# Mutating a nanobody against translation initiation factor IF-1

The target was IF-1, a small protein that helps the ribosome begin translation. The nanobody was modelled against a site made of strands and loops, where exposed leucines lie among acidic and polar side chains.

Target sequence: MAKRRKKRNKTKEHSGSEKEETLVLNGVVTECLPQTKFRVELETGQEIIAYNAGRLNKYRIKIILGDKVQVEMSLYDLTKGRIIRREK

Starting nanobody: QVQLQESGGGLVQPGGSLRLSCAASGFPFEGSRMYWVRQAPEKGLEWVSTIKDDKSREYYKDSVKGRFTVSRDNAKNTLYLQMNSLKPEDAAQYYCATMLKGGTRDRVYRGQGTQVTVSS

All structures and effects on binding described here were computed from predictions of the interface, and none was measured. Residues are numbered sequentially along each chain, not by an antibody scheme.

In the starting model, one side of the nanobody met the target around Glu43 to Gln46. Binder Tyr35 hydrogen-bonded to Gln46, Tyr59 lay against Thr44 and Gly45, and Lys61 formed a salt bridge with Glu43. Framework Trp47 covered target Leu23, Leu25, Glu43 and Thr44. On the other side, CDR3 ran along the target loop from Leu75 to Leu78, and framework Arg110 paired with target Glu21. This nanobody was the first working design, the one each variant was made from and compared with until a better one replaced it.

## R33K

With R33K, predicted binding weakened. Arg33 in CDR1 had only grazed target Thr44 and Gln46, yet the lysine variant could not be placed reliably on the target. Lysine keeps the charge but lacks arginine's broad hydrogen-bonding head, though such light contacts do not really explain the loss. Arg33 stayed.

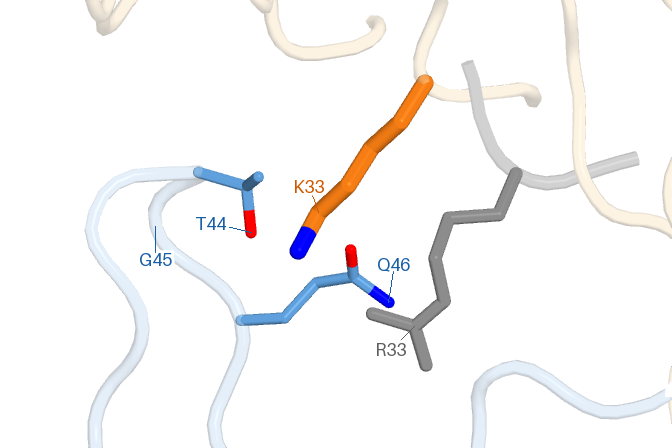
R33K, with the old side chain in gray, the new one in orange, and target Thr44, Gly45 and Gln46 in blue. In every panel, a dashed line is a polar contact in that particular model; some don't hold up in repeat predictions, and the text doesn't count them.

## Y59R+V108D

Swapping in Y59R+V108D left the nanobody a far weaker predicted binder, with no dependable pose. In CDR2, Tyr59 had rested on target Thr44 and Gly45. In CDR3, Val108 had packed against target Leu75 and Leu78 while making a backbone hydrogen bond to Leu75. Losing the ring could have hurt, as could pushing a carboxylate against leucines, but the effects were not separated. Neither mutation was kept.

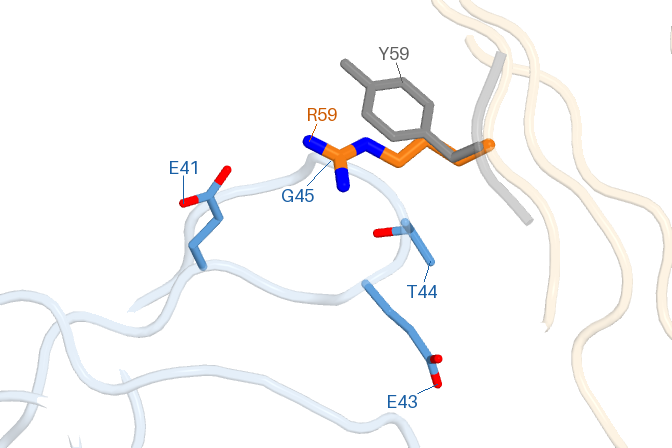
Y59R beside target Glu41, Glu43, Thr44 and Gly45.

## Y59L+R107S

Compared with the working design, Y59L+R107S produced looser predicted binding. Leucine is hydrophobic but lacks the flat face that Tyr59 had presented to target Thr44 and Gly45. Serine is probably too short to lie along target Tyr76 as Arg107 had in CDR3. The model gave no trustworthy placement to check either idea, and the pair was dropped.

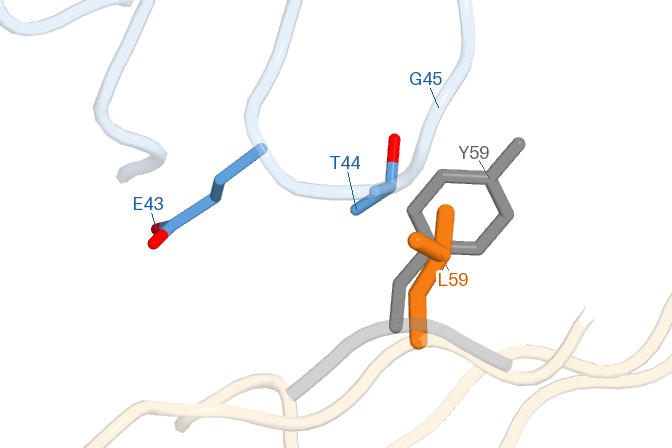
Y59L near target Glu43, Thr44 and Gly45.

## Y35Q+R105K

With Y35Q+R105K, computed binding weakened and the pose became uncertain. Tyr35 in CDR1 had both packed against and hydrogen-bonded to target Gln46, while Arg105 in CDR3 had lain against target Asp77 in a salt bridge. Glutamine can still hydrogen-bond and lysine is still positive, so shape and reach may have mattered at one or both positions. The working design stood.

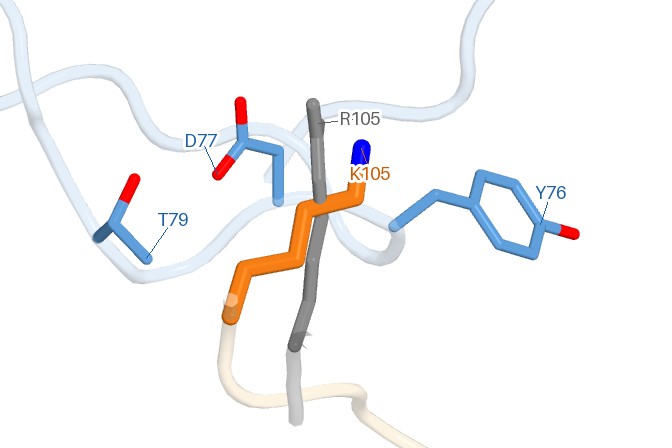
R105K with target Tyr76, Asp77 and Thr79.

## Y59A+R105K

Introducing Y59A+R105K made the nanobody a much weaker binder in the prediction, again without a reliable pose. Alanine leaves only a methyl group where Tyr59 had covered target Thr44 and Gly45, and lysine changed the partner of target Asp77. The loss was greater than when R105K came with Y35Q, suggesting that stripping position 59 was costlier than that CDR1 mutation. Both mutations were discarded.

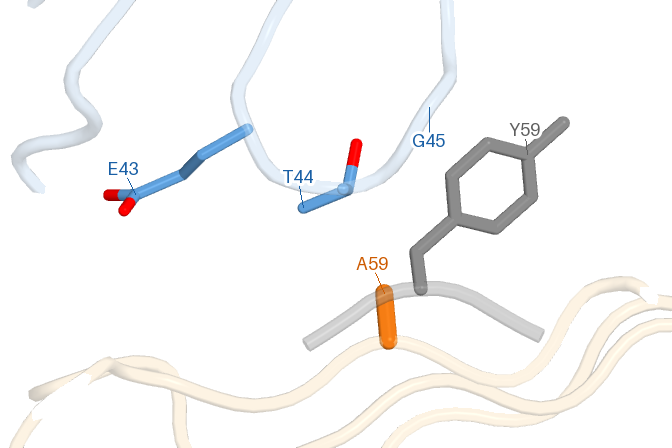
Y59A facing target Glu43, Thr44 and Gly45.

## T50N

T50N produced tighter predicted binding than the working design. Thr50 in CDR2 had scarcely reached target Thr44, whereas Asn50 hydrogen-bonded to its backbone. The amide extends further than threonine's hydroxyl, which probably let it bridge the gap.

New packing also appeared elsewhere: binder Arg33 against target Gln46, framework Leu45 against target Leu75, and binder Asp106 against target Thr79. The whole nanobody may have seated more closely. T50N was carried forward.

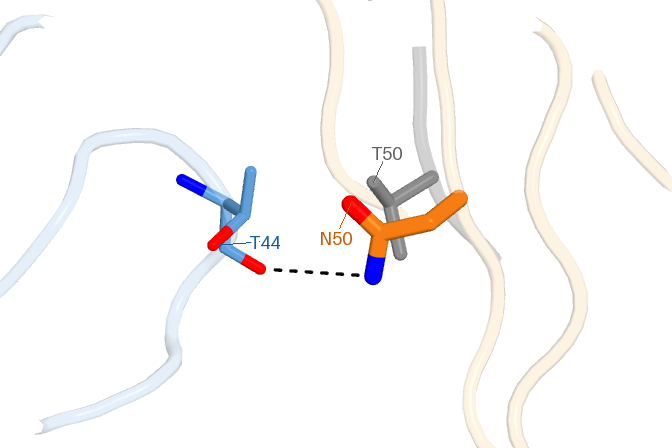
T50N next to target Thr44.

## N50T+R105I

With N50T+R105I, modelled binding weakened sharply, and no convincing pose emerged. The reversion removed the amide that had bonded to the backbone of target Thr44. Isoleucine put a branched hydrocarbon where Arg105 had packed against the acidic target Asp77. Undoing the earlier gain probably accounted for part of the loss, but the share due to R105I was not isolated. Asn50 and Arg105 remained.

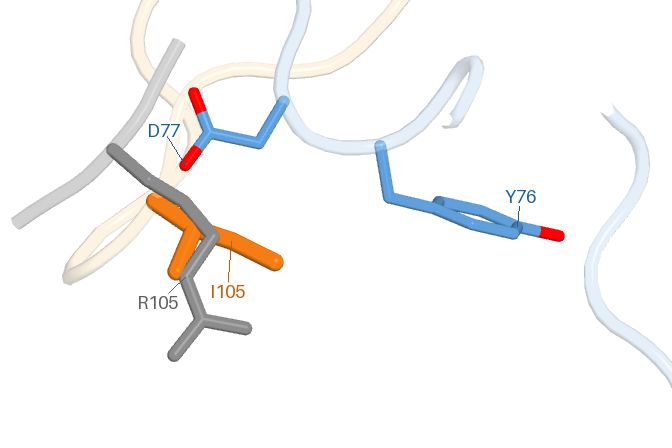
R105I with target Tyr76 and Asp77, the variant superposed on the earlier design's pose.

## V108L

Swapping in V108L left the nanobody a stronger predicted binder. Like valine, Leu108 made the backbone hydrogen bond to target Leu75 and packed against Leu75 and Leu78. The partners were unchanged, so the longer side chain presumably fitted this hydrophobic patch better. Nearby, binder Asp106 gained a main-chain hydrogen bond to the backbone of target Leu78, extending the pairing between CDR3 and that loop. V108L joined T50N in the working design.

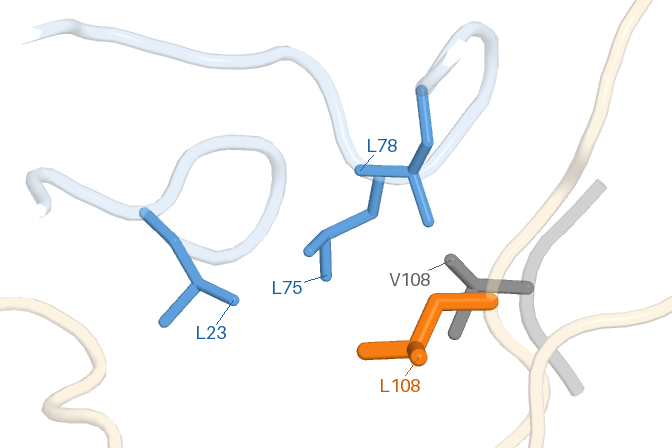
V108L among target Leu23, Leu75 and Leu78.

## K52W

Set against the working design, K52W gave about equivalent predicted binding. Lys52 in CDR2 had made no consistent contact. Trp52 hydrogen-bonded to the backbone of target Thr44 and lay against Gly45, and binder Asn50 now packed against Thr44 too. However, binder Arg33 lost its own hydrogen bond to the Thr44 backbone and its packing against target Gln46. Gains and losses may have cancelled, and the variant was not adopted.

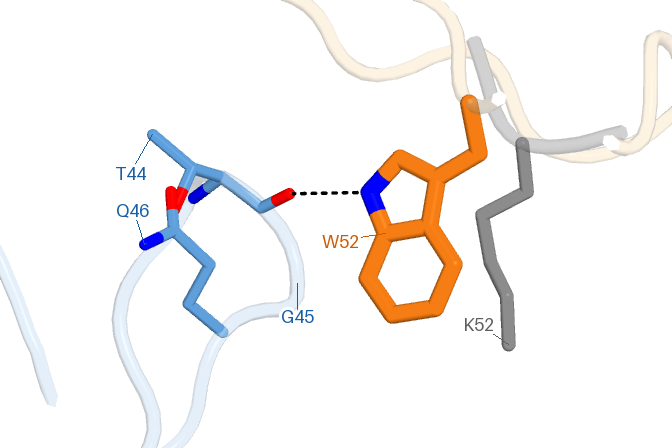
K52W beside target Thr44, Gly45 and Gln46.

## R107M

With R107M, predicted binding held steady. Methionine lay against target Tyr76 as arginine had, which suggests that this CDR3 contact relied more on a long, flexible side chain than on positive charge. With no clear gain, Arg107 stayed.

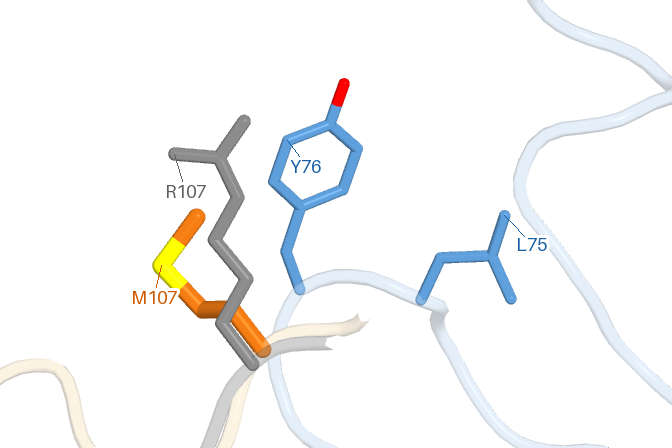
R107M alongside target Leu75 and Tyr76.

## Y59T

Putting in Y59T left a far weaker predicted binder that the model could not position with any certainty. Here position 59 changed alone, so the loss could be assigned to it. Threonine retains a hydroxyl but probably cannot cover target Thr44 and Gly45 as the ring did. Glycine leaves its backbone exposed, a surface well suited to a flat aromatic group. That reading also fitted the losses in the paired variants carrying arginine, leucine or alanine here. Tyr59 was retained.

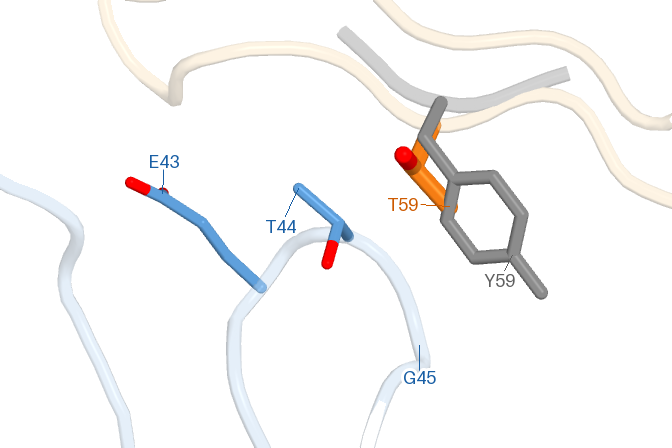
Y59T with target Glu43, Thr44 and Gly45.

## T104Q

T104Q produced much the same computed binding as the working design. Thr104 in CDR3 had only brushed target Thr79, and Gln104 found no lasting partner. The position seemed too peripheral for this polar exchange to matter, and the mutation was left out.

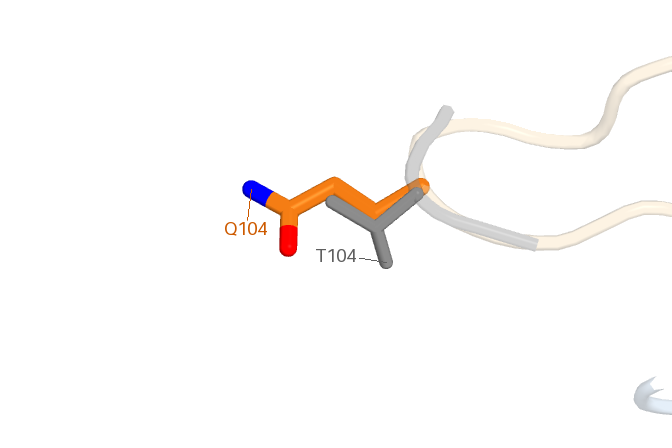
T104Q, with the old binder superposed on the new pose and no target residue near enough to draw.

## N50D+R107H

With N50D+R107H, predicted binding fell steeply and the placement became unreliable. Asn50 had hydrogen-bonded to the backbone of target Thr44, and aspartate replaces its amide donor with a negative charge. Histidine is shorter and stiffer than the arginine that had rested on target Tyr76. Either change could have been responsible, and neither was kept.

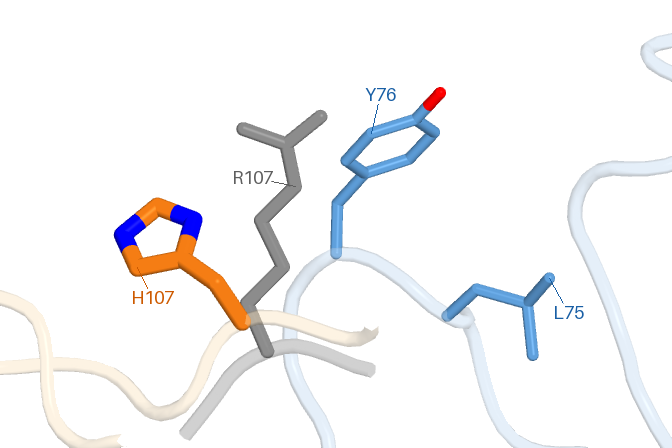
R107H near target Leu75 and Tyr76, the variant superposed on the earlier design's pose.

## K52W+G102D

Swapping in K52W+G102D made the nanobody a stronger predicted binder. Where Lys52 had lacked a stable partner, Trp52 again bonded to the backbone of target Thr44 and covered Gly45, and binder Asn50 gained packing against Thr44. Binder Arg33 lost its contacts with target Thr44 and Gln46. Binder Tyr35 stopped packing against Gln46 but kept its hydrogen bond.

Position 102 in CDR3 made no persistent target contact as either glycine or aspartate. Since K52W alone had been neutral in the same background, adding G102D made the difference, by itself or together with the tryptophan. The contacts do not explain why, although replacing a flexible glycine might have steadied the loop. Both mutations entered the working design.

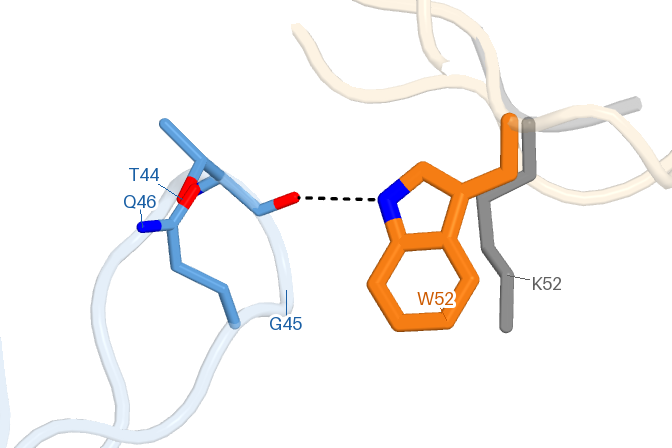
K52W with target Thr44, Gly45 and Gln46, the old binder superposed on the new pose.

## N50D

Compared with the working design, N50D produced far looser predicted binding and no credible pose. Asn50 had packed against target Thr44 and hydrogen-bonded to its backbone. Aspartate is nearly the same size, but it cannot donate to a backbone carbonyl, and it would bring negative charge toward a loop carrying target Glu43. Together with the poorer showing of the shorter threonine, this suggested a need for a neutral donor with enough reach. Asn50 stayed.

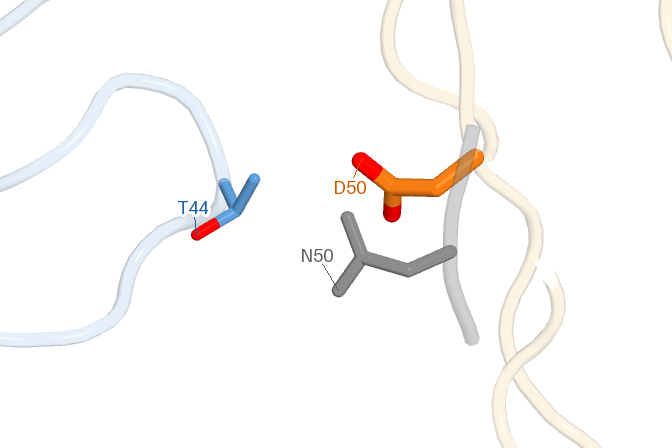
N50D beside target Thr44.

## D53P+D106T

With D53P+D106T, modelled binding stayed about level. Position 53 in CDR2 had no regular target contact before or after. Thr106 preserved the backbone hydrogen bond to target Leu78 but not the packing of Asp106 against target Thr79.

Elsewhere, binder Tyr35 gained packing against target Thr44 and Gln46, binder Trp52 let go of Thr44 and Gly45, and binder Leu108 came away from target Leu78. These shifts apparently balanced, and the pair was not carried forward.

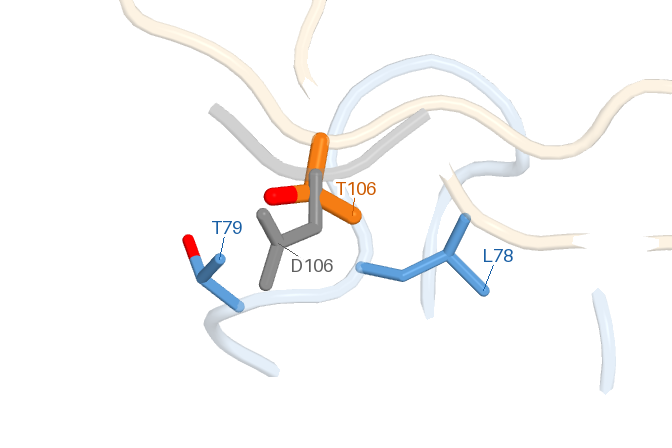
D106T with target Leu78 and Thr79.

## The final design: T50N+K52W+G102D+V108L

The best design was the one reached with K52W+G102D, on top of T50N and V108L. Its predicted binding was far better than that of the starting nanobody, and its interface was modelled with confidence.

Final sequence: QVQLQESGGGLVQPGGSLRLSCAASGFPFEGSRMYWVRQAPEKGLEWVSNIWDDKSREYYKDSVKGRFTVSRDNAKNTLYLQMNSLKPEDAAQYYCATMLKDGTRDRLYRGQGTQVTVSS

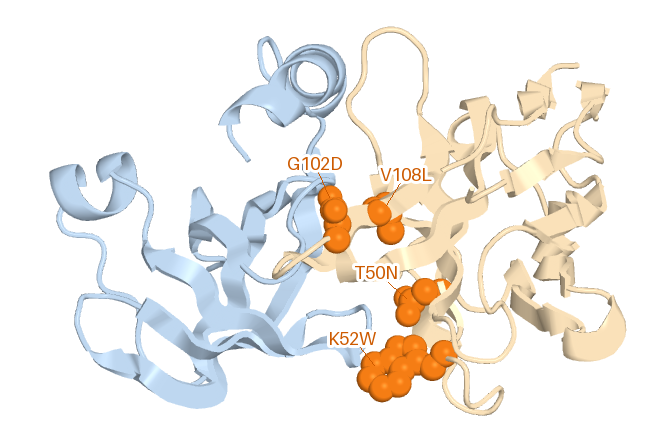
The whole final complex, with the target in pale blue, the binder in pale orange and the side chains that differ from the start as orange spheres.

## What IF-1 wants from a binder

Around target Thr44 and Gly45, the predictions favored aromatic cover and neutral hydrogen-bond donors. The clearest cases were binder Tyr59 and Asn50, supported in the model by Trp47 and by the bond from Tyr35 to target Gln46. Binder Trp52 was favored only in company with Asp102.

Along target Leu75 to Thr79, they favored backbone pairing through binder positions 106 and 108, with leucine at 108 against the target's leucines. A long side chain at 107, either arginine or methionine, suited target Tyr76. Binder Leu45 and Met99 added hydrophobic packing, while Arg105 and Arg110 met target Asp77 and Glu21, though none of these was mutated alone.

The predictions argued most directly against threonine at binder position 59, aspartate at 50 and lysine at 33. Other nonaromatic residues at 59, aspartate at 108, serine or histidine at 107, and replacements of Tyr35 or Arg105 also appeared in poorer variants, but only in pairs, so those warnings are less certain.